Nanobody design against an Enterobacterales N-acetyltransferase domain-containing protein

The target is an N-acetyltransferase domain-containing protein from Enterobacterales, possibly a single domain of it, with this sequence: MNHSDLSQCRVDTDRLLIAPFTAADADDVYQAITPTLTRFMNFEPEESPEAFANVWQGWLPLIREGEEAMFIARLRDGKGFVGMGGVHNLHSATPELGIWVKESLHGQGYGREIVQAMALWASERYRPQHFLYPVAEQNAPSRRIAESLGGVVAGRRENIKYDCVVYHLPPQL

The binder is a nanobody that starts as: QVQLVESGGALVQPGGSLRLSCAASGFTGDIKVARWYRQAPGKEREWVAGMSKDGNLISYEDSVKGRFTISRDDARNTVYLQMNSLKPEDTAVYYCNVRIDESYWGQGTQVTVSS

Computed backbone of the complex, before any changes:
């Protein structure tokens, strides 16, 4: 398994520059996480930038140690913040994908572009059996992303906010 | 067959209080997760509050935190939402949702906050 530092990796696409989270990204991320955005996420916005710092500071060693990949997507000019993605349990046979796109940029295909790029990168690097992609049952746009990438519902989860379907996404090539 | 019946919705003035009830029947076993949602006119149904069976996990949507309290009485298979310091933006149909073997919905109870 490849446990090398991920801080320098790039996962760019036609429209996006995708790279691991750094402290310089924290304000863009904090400002984008709103109650509307978290409707279908199992967390709430942090109370302050300081409270958020306690969360994202924990991400930095995981990235350096090659244990988790937390990505930031920006427009090609490098300044336009688009969203965040993650590939969790990287070294397992079934890593888990998650993404969100800044609310003002929904409906432009960025979510699919980020998920596909992360899945391709992880497929080449870690050769998983498949990915897990949990989606709130009512989140039709996110379900369409999974299905467009060959995903099929293979499980279910629940939390105190909603029920989820869990897609198995095949490796991307 | 599983039934959920909400009650307690009313017209109240801003700053008032209401207690909603959701009586569940027609099943064996336990309510694993209890939730409240609301739907304001022209808006999508939104999660408000939720709790696990043993009460170890309780959470609220930001705009109701500190004002609303979810609770349950497992002997009566009833879920409650205590709503204090009500505001006009709390006006909505409130729906109970419970997870047993699968998730079930009530038909809703109308809460209107108006001066």
């Amino acid at each position: 398994m490849n446990h090398s530092d991920l801080s320098q990796c790039r996962v760019d696409t036609d429209r996006l520059l995708i790279a691991p989270f750094t402290a310089a990204d924290a304000d863009d991320v904090y400002q984008a996480i709103t109650p509307t955005l978290t409707r279908f996420m199992n967390f709430e916005p942090e109370e302050s930038p300081e409270a958020f710092a306690n969360v994202w500071q924990g991400w930095l060693p995981l990235i350096r140690e090659g244990e988790e990949a937390m990505f930031i997507a920006r427009l090609r000019d490098g300044k336009g913040f688009v969203g965040m993605g993650g590939v969790h349990n990287l070294h397992s046979a079934t890593p888990e994908l998650g993404i969100w796109v800044k609310e003002s940029l929904h409906g432009q295909g960025y979510g699919r572009e980020i998920v596909q790029a992360m899945a391709l990168w992880a497929s080449e690097r870690y050769r998983p059996q498949h990915f897990l992609y949990p989606v709130a049952e009512q989140n039709a746009p996110s379900r369409r992303i999974a299905e467009s990438l060959g995903g099929v519902v293979a499980g279910r989860r629940e939390n105190i906010k909603y029920d989820c379907v869990v897609y198995h996404l095949p490796p991307q090539l | 067959q599983v039934q959920l019946v909400e009650s307690g919705g009313a017209l109240v003035q801003p700053g008032g209080s209401l207690r909603l009830s959701c009586a569940a029947s027609g099943f064996t076993g336990d309510i694993k997760v209890a939730r409240w949602y609301r739907q304001a006119p022209g808006k999508e149904r939104e999660w408000v509050a939720g709790m696990s069976k043993d009460g170890n996990l309780i959470s609220y949507e930001d705009s109701v935190k500190g004002r609303f309290t979810i609770s349950r009485d497992d002997a009566r298979n009833t879920v409650y939402l205590q709503m204090n310091s009500l505001k006009p933006e709390d006006t909505a149909v409130y729906y109970c949702n419970v997870r047993i073997d699968e998730s079930y919905w009530g038909q809703g109870t109308q809460v209107t906050v108006s001066s």

The site takes in a strand-and-loop segment of the target, made of Glu158, Asn159, Ile160, Lys161, Tyr162 and Asp163, along with the loop from Asn42 to Pro45 and the helical residues Pro35 and Arg39. Numbering is sequential along each chain and follows no antibody scheme. All structures and binding outcomes here come from computation, not measurement. Each trial is made on, and compared with, the working design, meaning the best so far. At first this is the starting nanobody, which the model cannot place reliably on the target.

Trial 1 makes G50S and L57F in CDR2, where neither original residue has contacts that can be assigned. The pair is disfavored by the calculation. The variant's placement is also uncertain, so contacts offer no explanation.

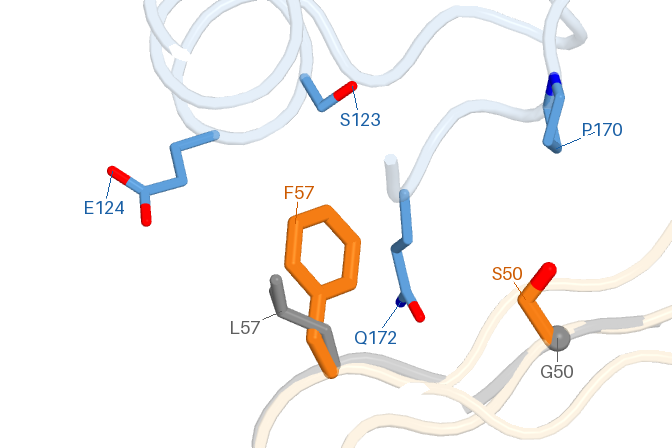
G50S and L57F near target Ser123, Glu124, Pro170 and Gln172, with the old binder laid onto the new pose, old side chains gray, new ones orange and target residues blue. Only one of the repeated predictions is pictured each time, with dashes for its possible hydrogen bonds; the discussion ignores those that don't recur across predictions.

Trial 2 combines S59P in CDR2 with R99L in CDR3, again at positions with no known partners. The variant is less likely to bind, by the model. It finds no dependable pose, and neither substitution can be blamed alone.

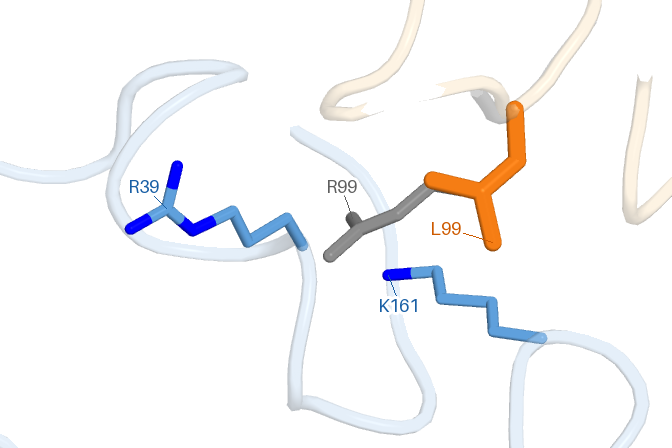
R99L near target Arg39 and Lys161, with the old binder laid onto the new pose.

Trial 3 makes R35H in CDR1 and M51L in CDR2, whose contacts are likewise undefined. Together they are predicted to diminish binding. The complex stays unresolved, and the starting nanobody remains the working design.

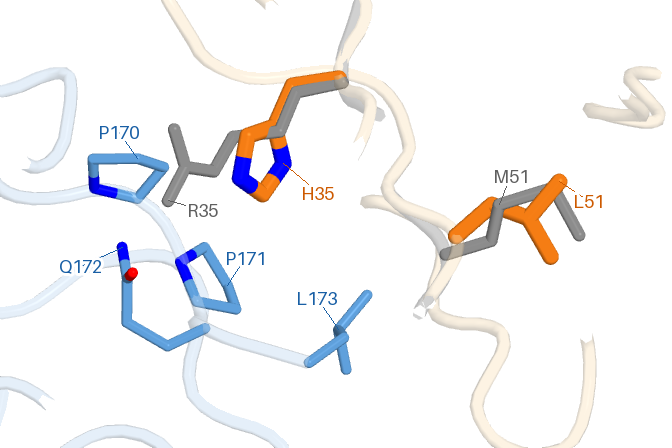
R35H and M51L near target Pro170 to Leu173, with the old binder laid onto the new pose.

Trial 4 makes R99V alone, replacing a CDR3 arginine with no assigned partner. The substitution is predicted to boost binding and is kept. The nanobody now has a credible pose, with Val99 resting against target Glu158. A compact side chain may fit here better than a long one, even though arginine's charge would seem to suit a glutamate.

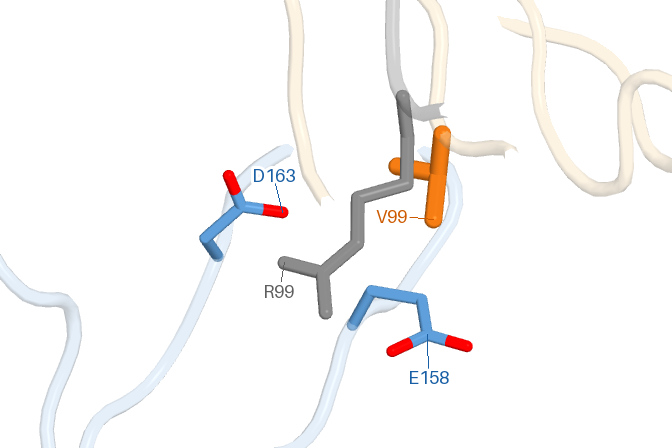
R99V with target Glu158 and Asp163.

Trial 5 pairs K32R in CDR1 with S52D in CDR2. Lys32 only grazes target Glu158, and Ser52 sits at the edge of target Ile160. The calculation favors the pair, and both are carried forward. Arg32 forms a salt bridge with Glu158, while Asp52 stays marginal to Ile160. Arginine's longer reach is a plausible cause, though the two effects are not separated.

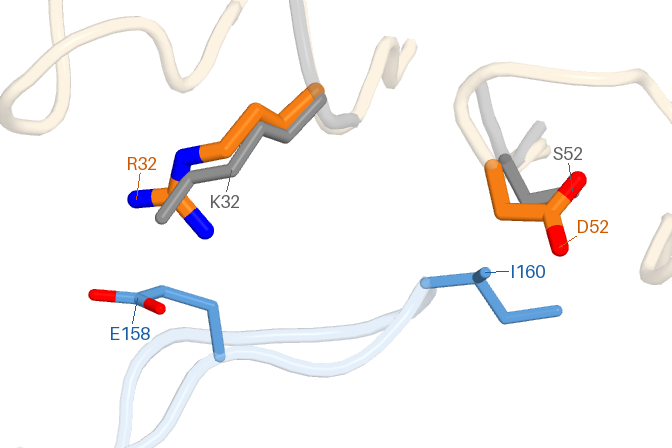
K32R and S52D with target Glu158 and Ile160.

Trial 6 makes R35K and G50N. Arg35 hydrogen-bonds to the backbone of target Asn159 and Tyr162, lies against Ile160, Lys161 and Tyr162, and forms a salt bridge with Asp163. Binder Gly50 just reaches Ile160. The variant is far less likely to bind, by the model, and loses its defined pose. Lysine may fail to sustain arginine's network, or asparagine may crowd Ile160, or both.

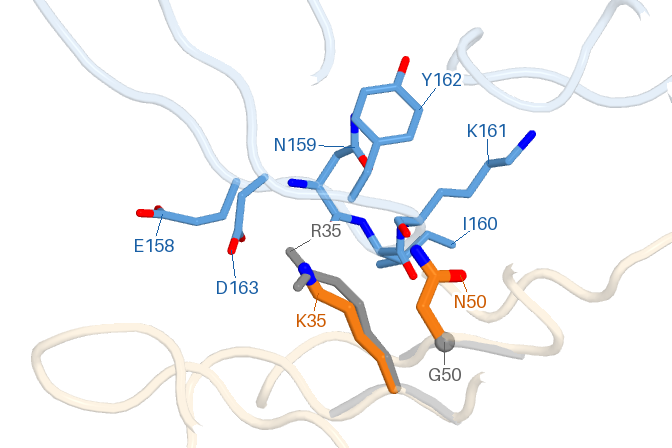
R35K and G50N laid onto the earlier pose, with target Glu158 to Asp163.

Trial 7 makes R35H alone, replacing the same arginine that links the target backbone to Asp163. It is predicted to diminish binding greatly, and no reliable pose remains. Histidine is shorter and mostly uncharged, so it probably cannot supply both the backbone hydrogen bonds and the salt bridge.

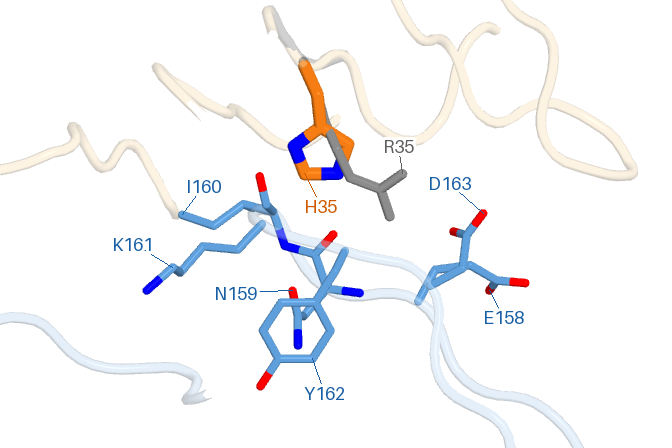
R35H laid onto the earlier pose, with target Glu158 to Asp163.

Trial 8 makes S59D, where the serine lightly brushes target Glu44 and Ile160. The calculation strongly disfavors it, and the nanobody can no longer be placed with confidence. Repulsion between the new carboxylate and target Glu44 is the likely reason.

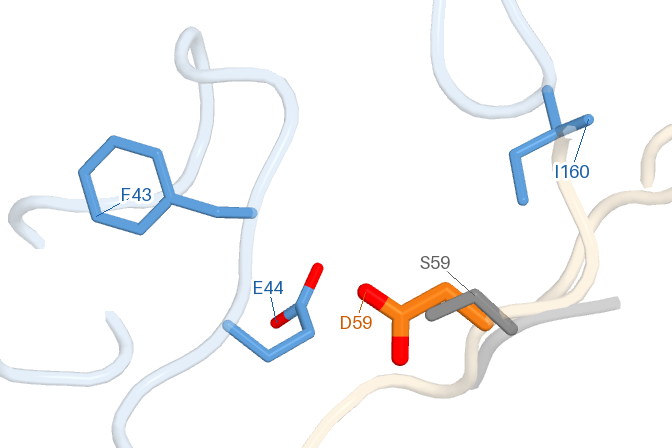
S59D laid onto the earlier pose, with target Phe43, Glu44 and Ile160.

Trial 9 combines S59R, at that same serine, with V33I in CDR1, where the valine makes only glancing contact with target Asn159 and Ile160. The variant is more likely to bind, by the model, and becomes the working design. Ile33 packs against target Glu158, Asn159 and Ile160. Arg59 hydrogen-bonds to the side chain and backbone of target Asn42 and forms a salt bridge with target Glu44. Fuller packing and a complementary charge may both contribute.

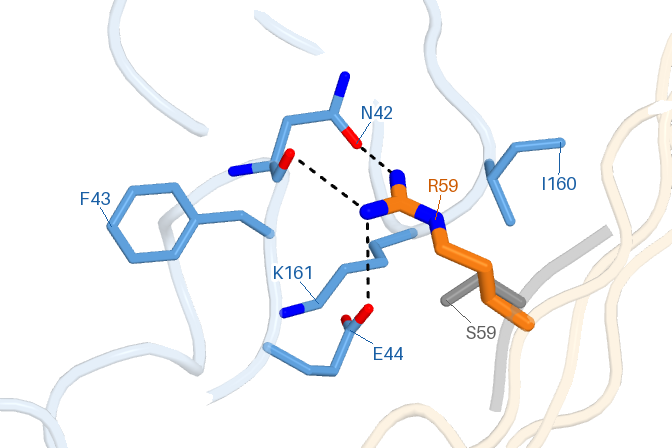
S59R with target Asn42, Phe43, Glu44, Ile160 and Lys161.

Trial 10 makes G55T at a CDR2 glycine with no lasting target contact. Predicted binding is about the same, and the glycine stays. Thr55 also finds no steady partner, which may explain the indifference. Binder Ile33 and Leu57 lose their packing against target Ile160 at no evident cost.

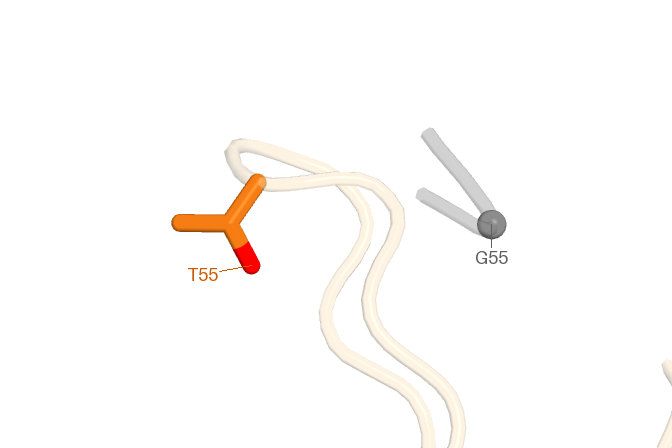
G55T with the old binder laid onto the new pose and no target residue near enough to draw.

Trial 11 makes L57A, shortening a CDR2 leucine that lies against target Ile160. The substitution is predicted to boost binding and is kept. Ala57 still packs against Ile160, so that contact alone does not explain the gain. The smaller side chain may let its neighbors settle more closely around the isoleucine.

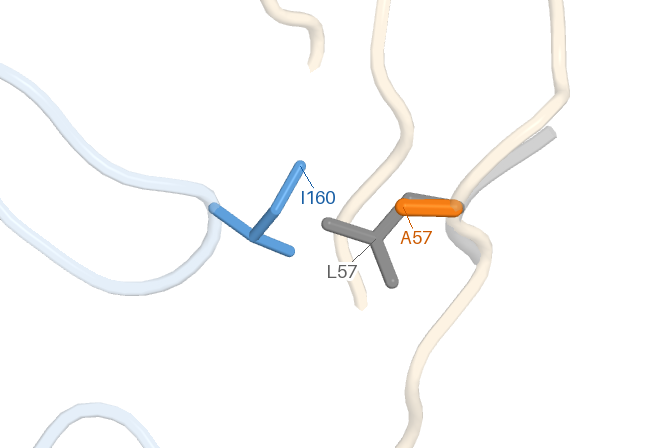
L57A with target Ile160.

Trial 12 makes the reversion R59S. In the working design, Arg59 hydrogen-bonds to target Asn42, pairs with target Glu44 and touches Ile160, while lying near the like charge of Lys161. The reversion is disfavored by the calculation. Ser59 keeps only the Ile160 contact, and that target residue loses a backbone hydrogen bond from binder Arg35 and packing from binder Trp47. Arg59 thus appears useful in its own right, probably by tying the target's two loops to the nanobody.

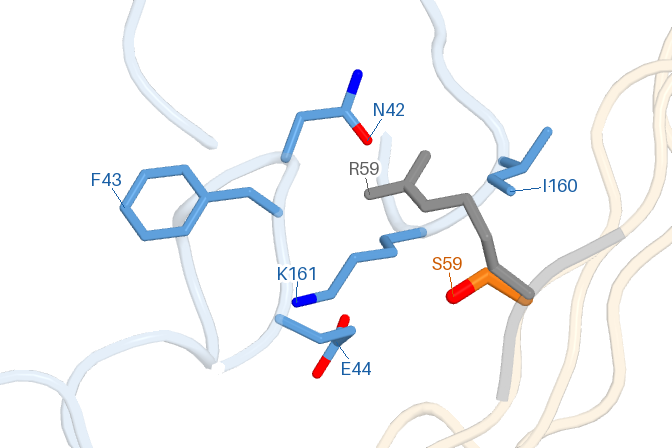
R59S with target Asn42, Phe43, Glu44, Ile160 and Lys161.

Trial 13 makes R35K alone. Arg35 now hydrogen-bonds to the backbone of target Asn159, Ile160 and Tyr162, besides pairing with Asp163. The variant is less likely to bind, by the model. Lys35 keeps the salt bridge, the Asn159 bond and packing against Ile160 and Lys161, but loses the other backbone bonds and the Tyr162 packing. A new backbone hydrogen bond from binder Arg45 to target Gln138 does not make up the difference. Charge seems to do only part of the job, with arginine's flat guanidinium group donating hydrogen bonds over a wider span.

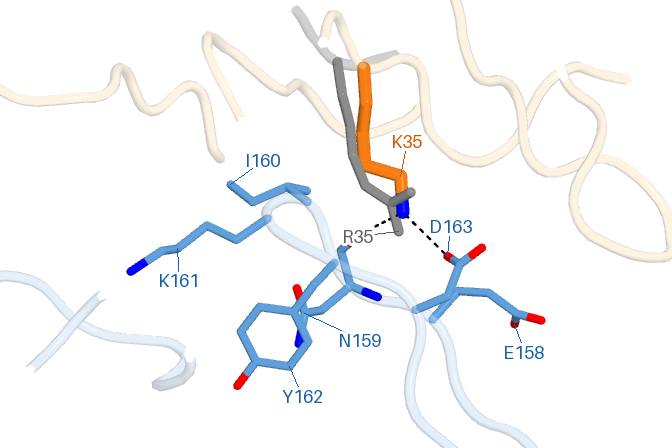
R35K with target Glu158 to Asp163.

Trial 14 makes M51Y in CDR2, where the methionine scarcely meets target Ile160. The calculation shows no clear preference, so the methionine stays. Tyr51 is just as peripheral. Ile160 gains packing from binder Asp52 but loses the Arg35 hydrogen bond and the Trp47 packing, shifts that may roughly cancel.

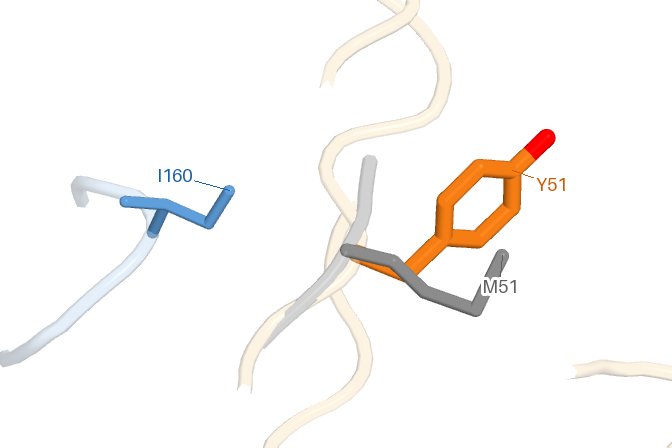
M51Y with target Ile160.

Trial 15 makes V99L and S103D in CDR3. Val99 sits against target Glu158, and Ser103 hydrogen-bonds to target Asp163. The pair is predicted to diminish binding sharply and leaves no trustworthy pose. Asp103 would put a negative charge beside Asp163, and leucine may fit poorly in valine's space, but the trial cannot tell these causes apart.

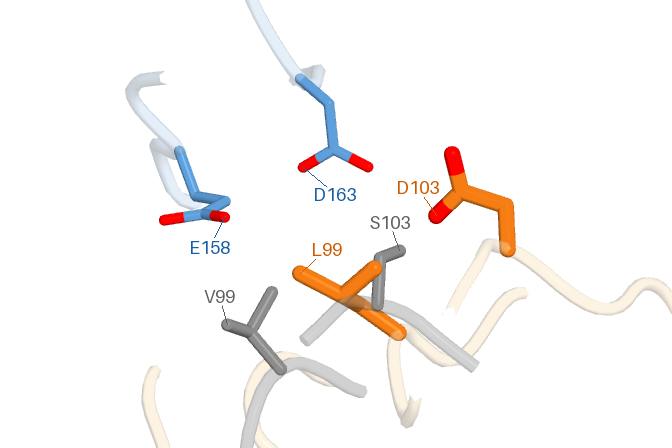
V99L and S103D with target Glu158 and Asp163.

The best design overall comes from trial 11 and carries K32R, V33I, S52D, L57A, S59R and R99V. It has a confidently predicted interface and is far more likely to bind than the start, by the model. Its sequence is: QVQLVESGGALVQPGGSLRLSCAASGFTGDIRIARWYRQAPGKEREWVAGMDKDGNAIRYEDSVKGRFTISRDDARNTVYLQMNSLKPEDTAVYYCNVVIDESYWGQGTQVTVSS

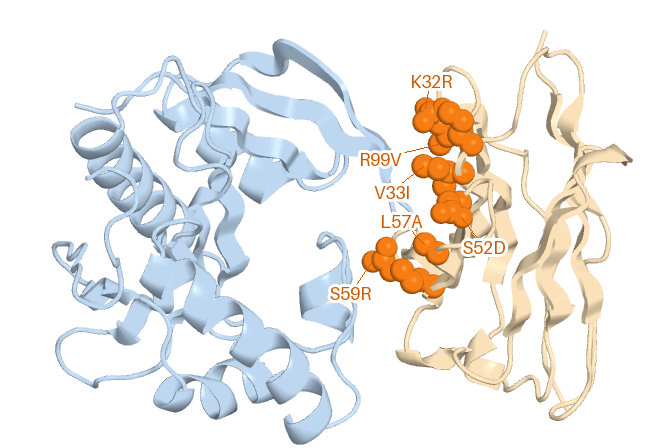
The final complex, with the target pale blue, the binder pale orange and side chains that differ from the start as orange spheres.

The predictions favor a binder that meets this target's acidic residues with arginines. Arg35 is central, pairing with Asp163 while bonding to the neighboring target backbone. Arg59 engages target Asn42 and Glu44, and Arg32 pairs with target Glu158, though its contribution is not isolated. Between these, modest nonpolar side chains suit the site: Val99 and Ile33 against Glu158, and Ala57 against Ile160. A neutral hydroxyl at Ser103 serves target Asp163.

The framework also carries modelled contacts that are untested but seem worth preserving. Binder Trp47 lies against target Glu44, Ile160 and Lys161, and binder Tyr37 bonds to the Lys161 backbone. The binder's own Glu44 and Arg45 hold target Arg39, and its Asp62 rests on target Pro35.

The calculations argue against replacing Arg35, even with lysine, and against serine or especially aspartate at position 59. Leucine at 99 and aspartate at 103 are suspect, although they appear only in paired substitutions. Extra bulk at positions 51 and 55 brings no predicted benefit.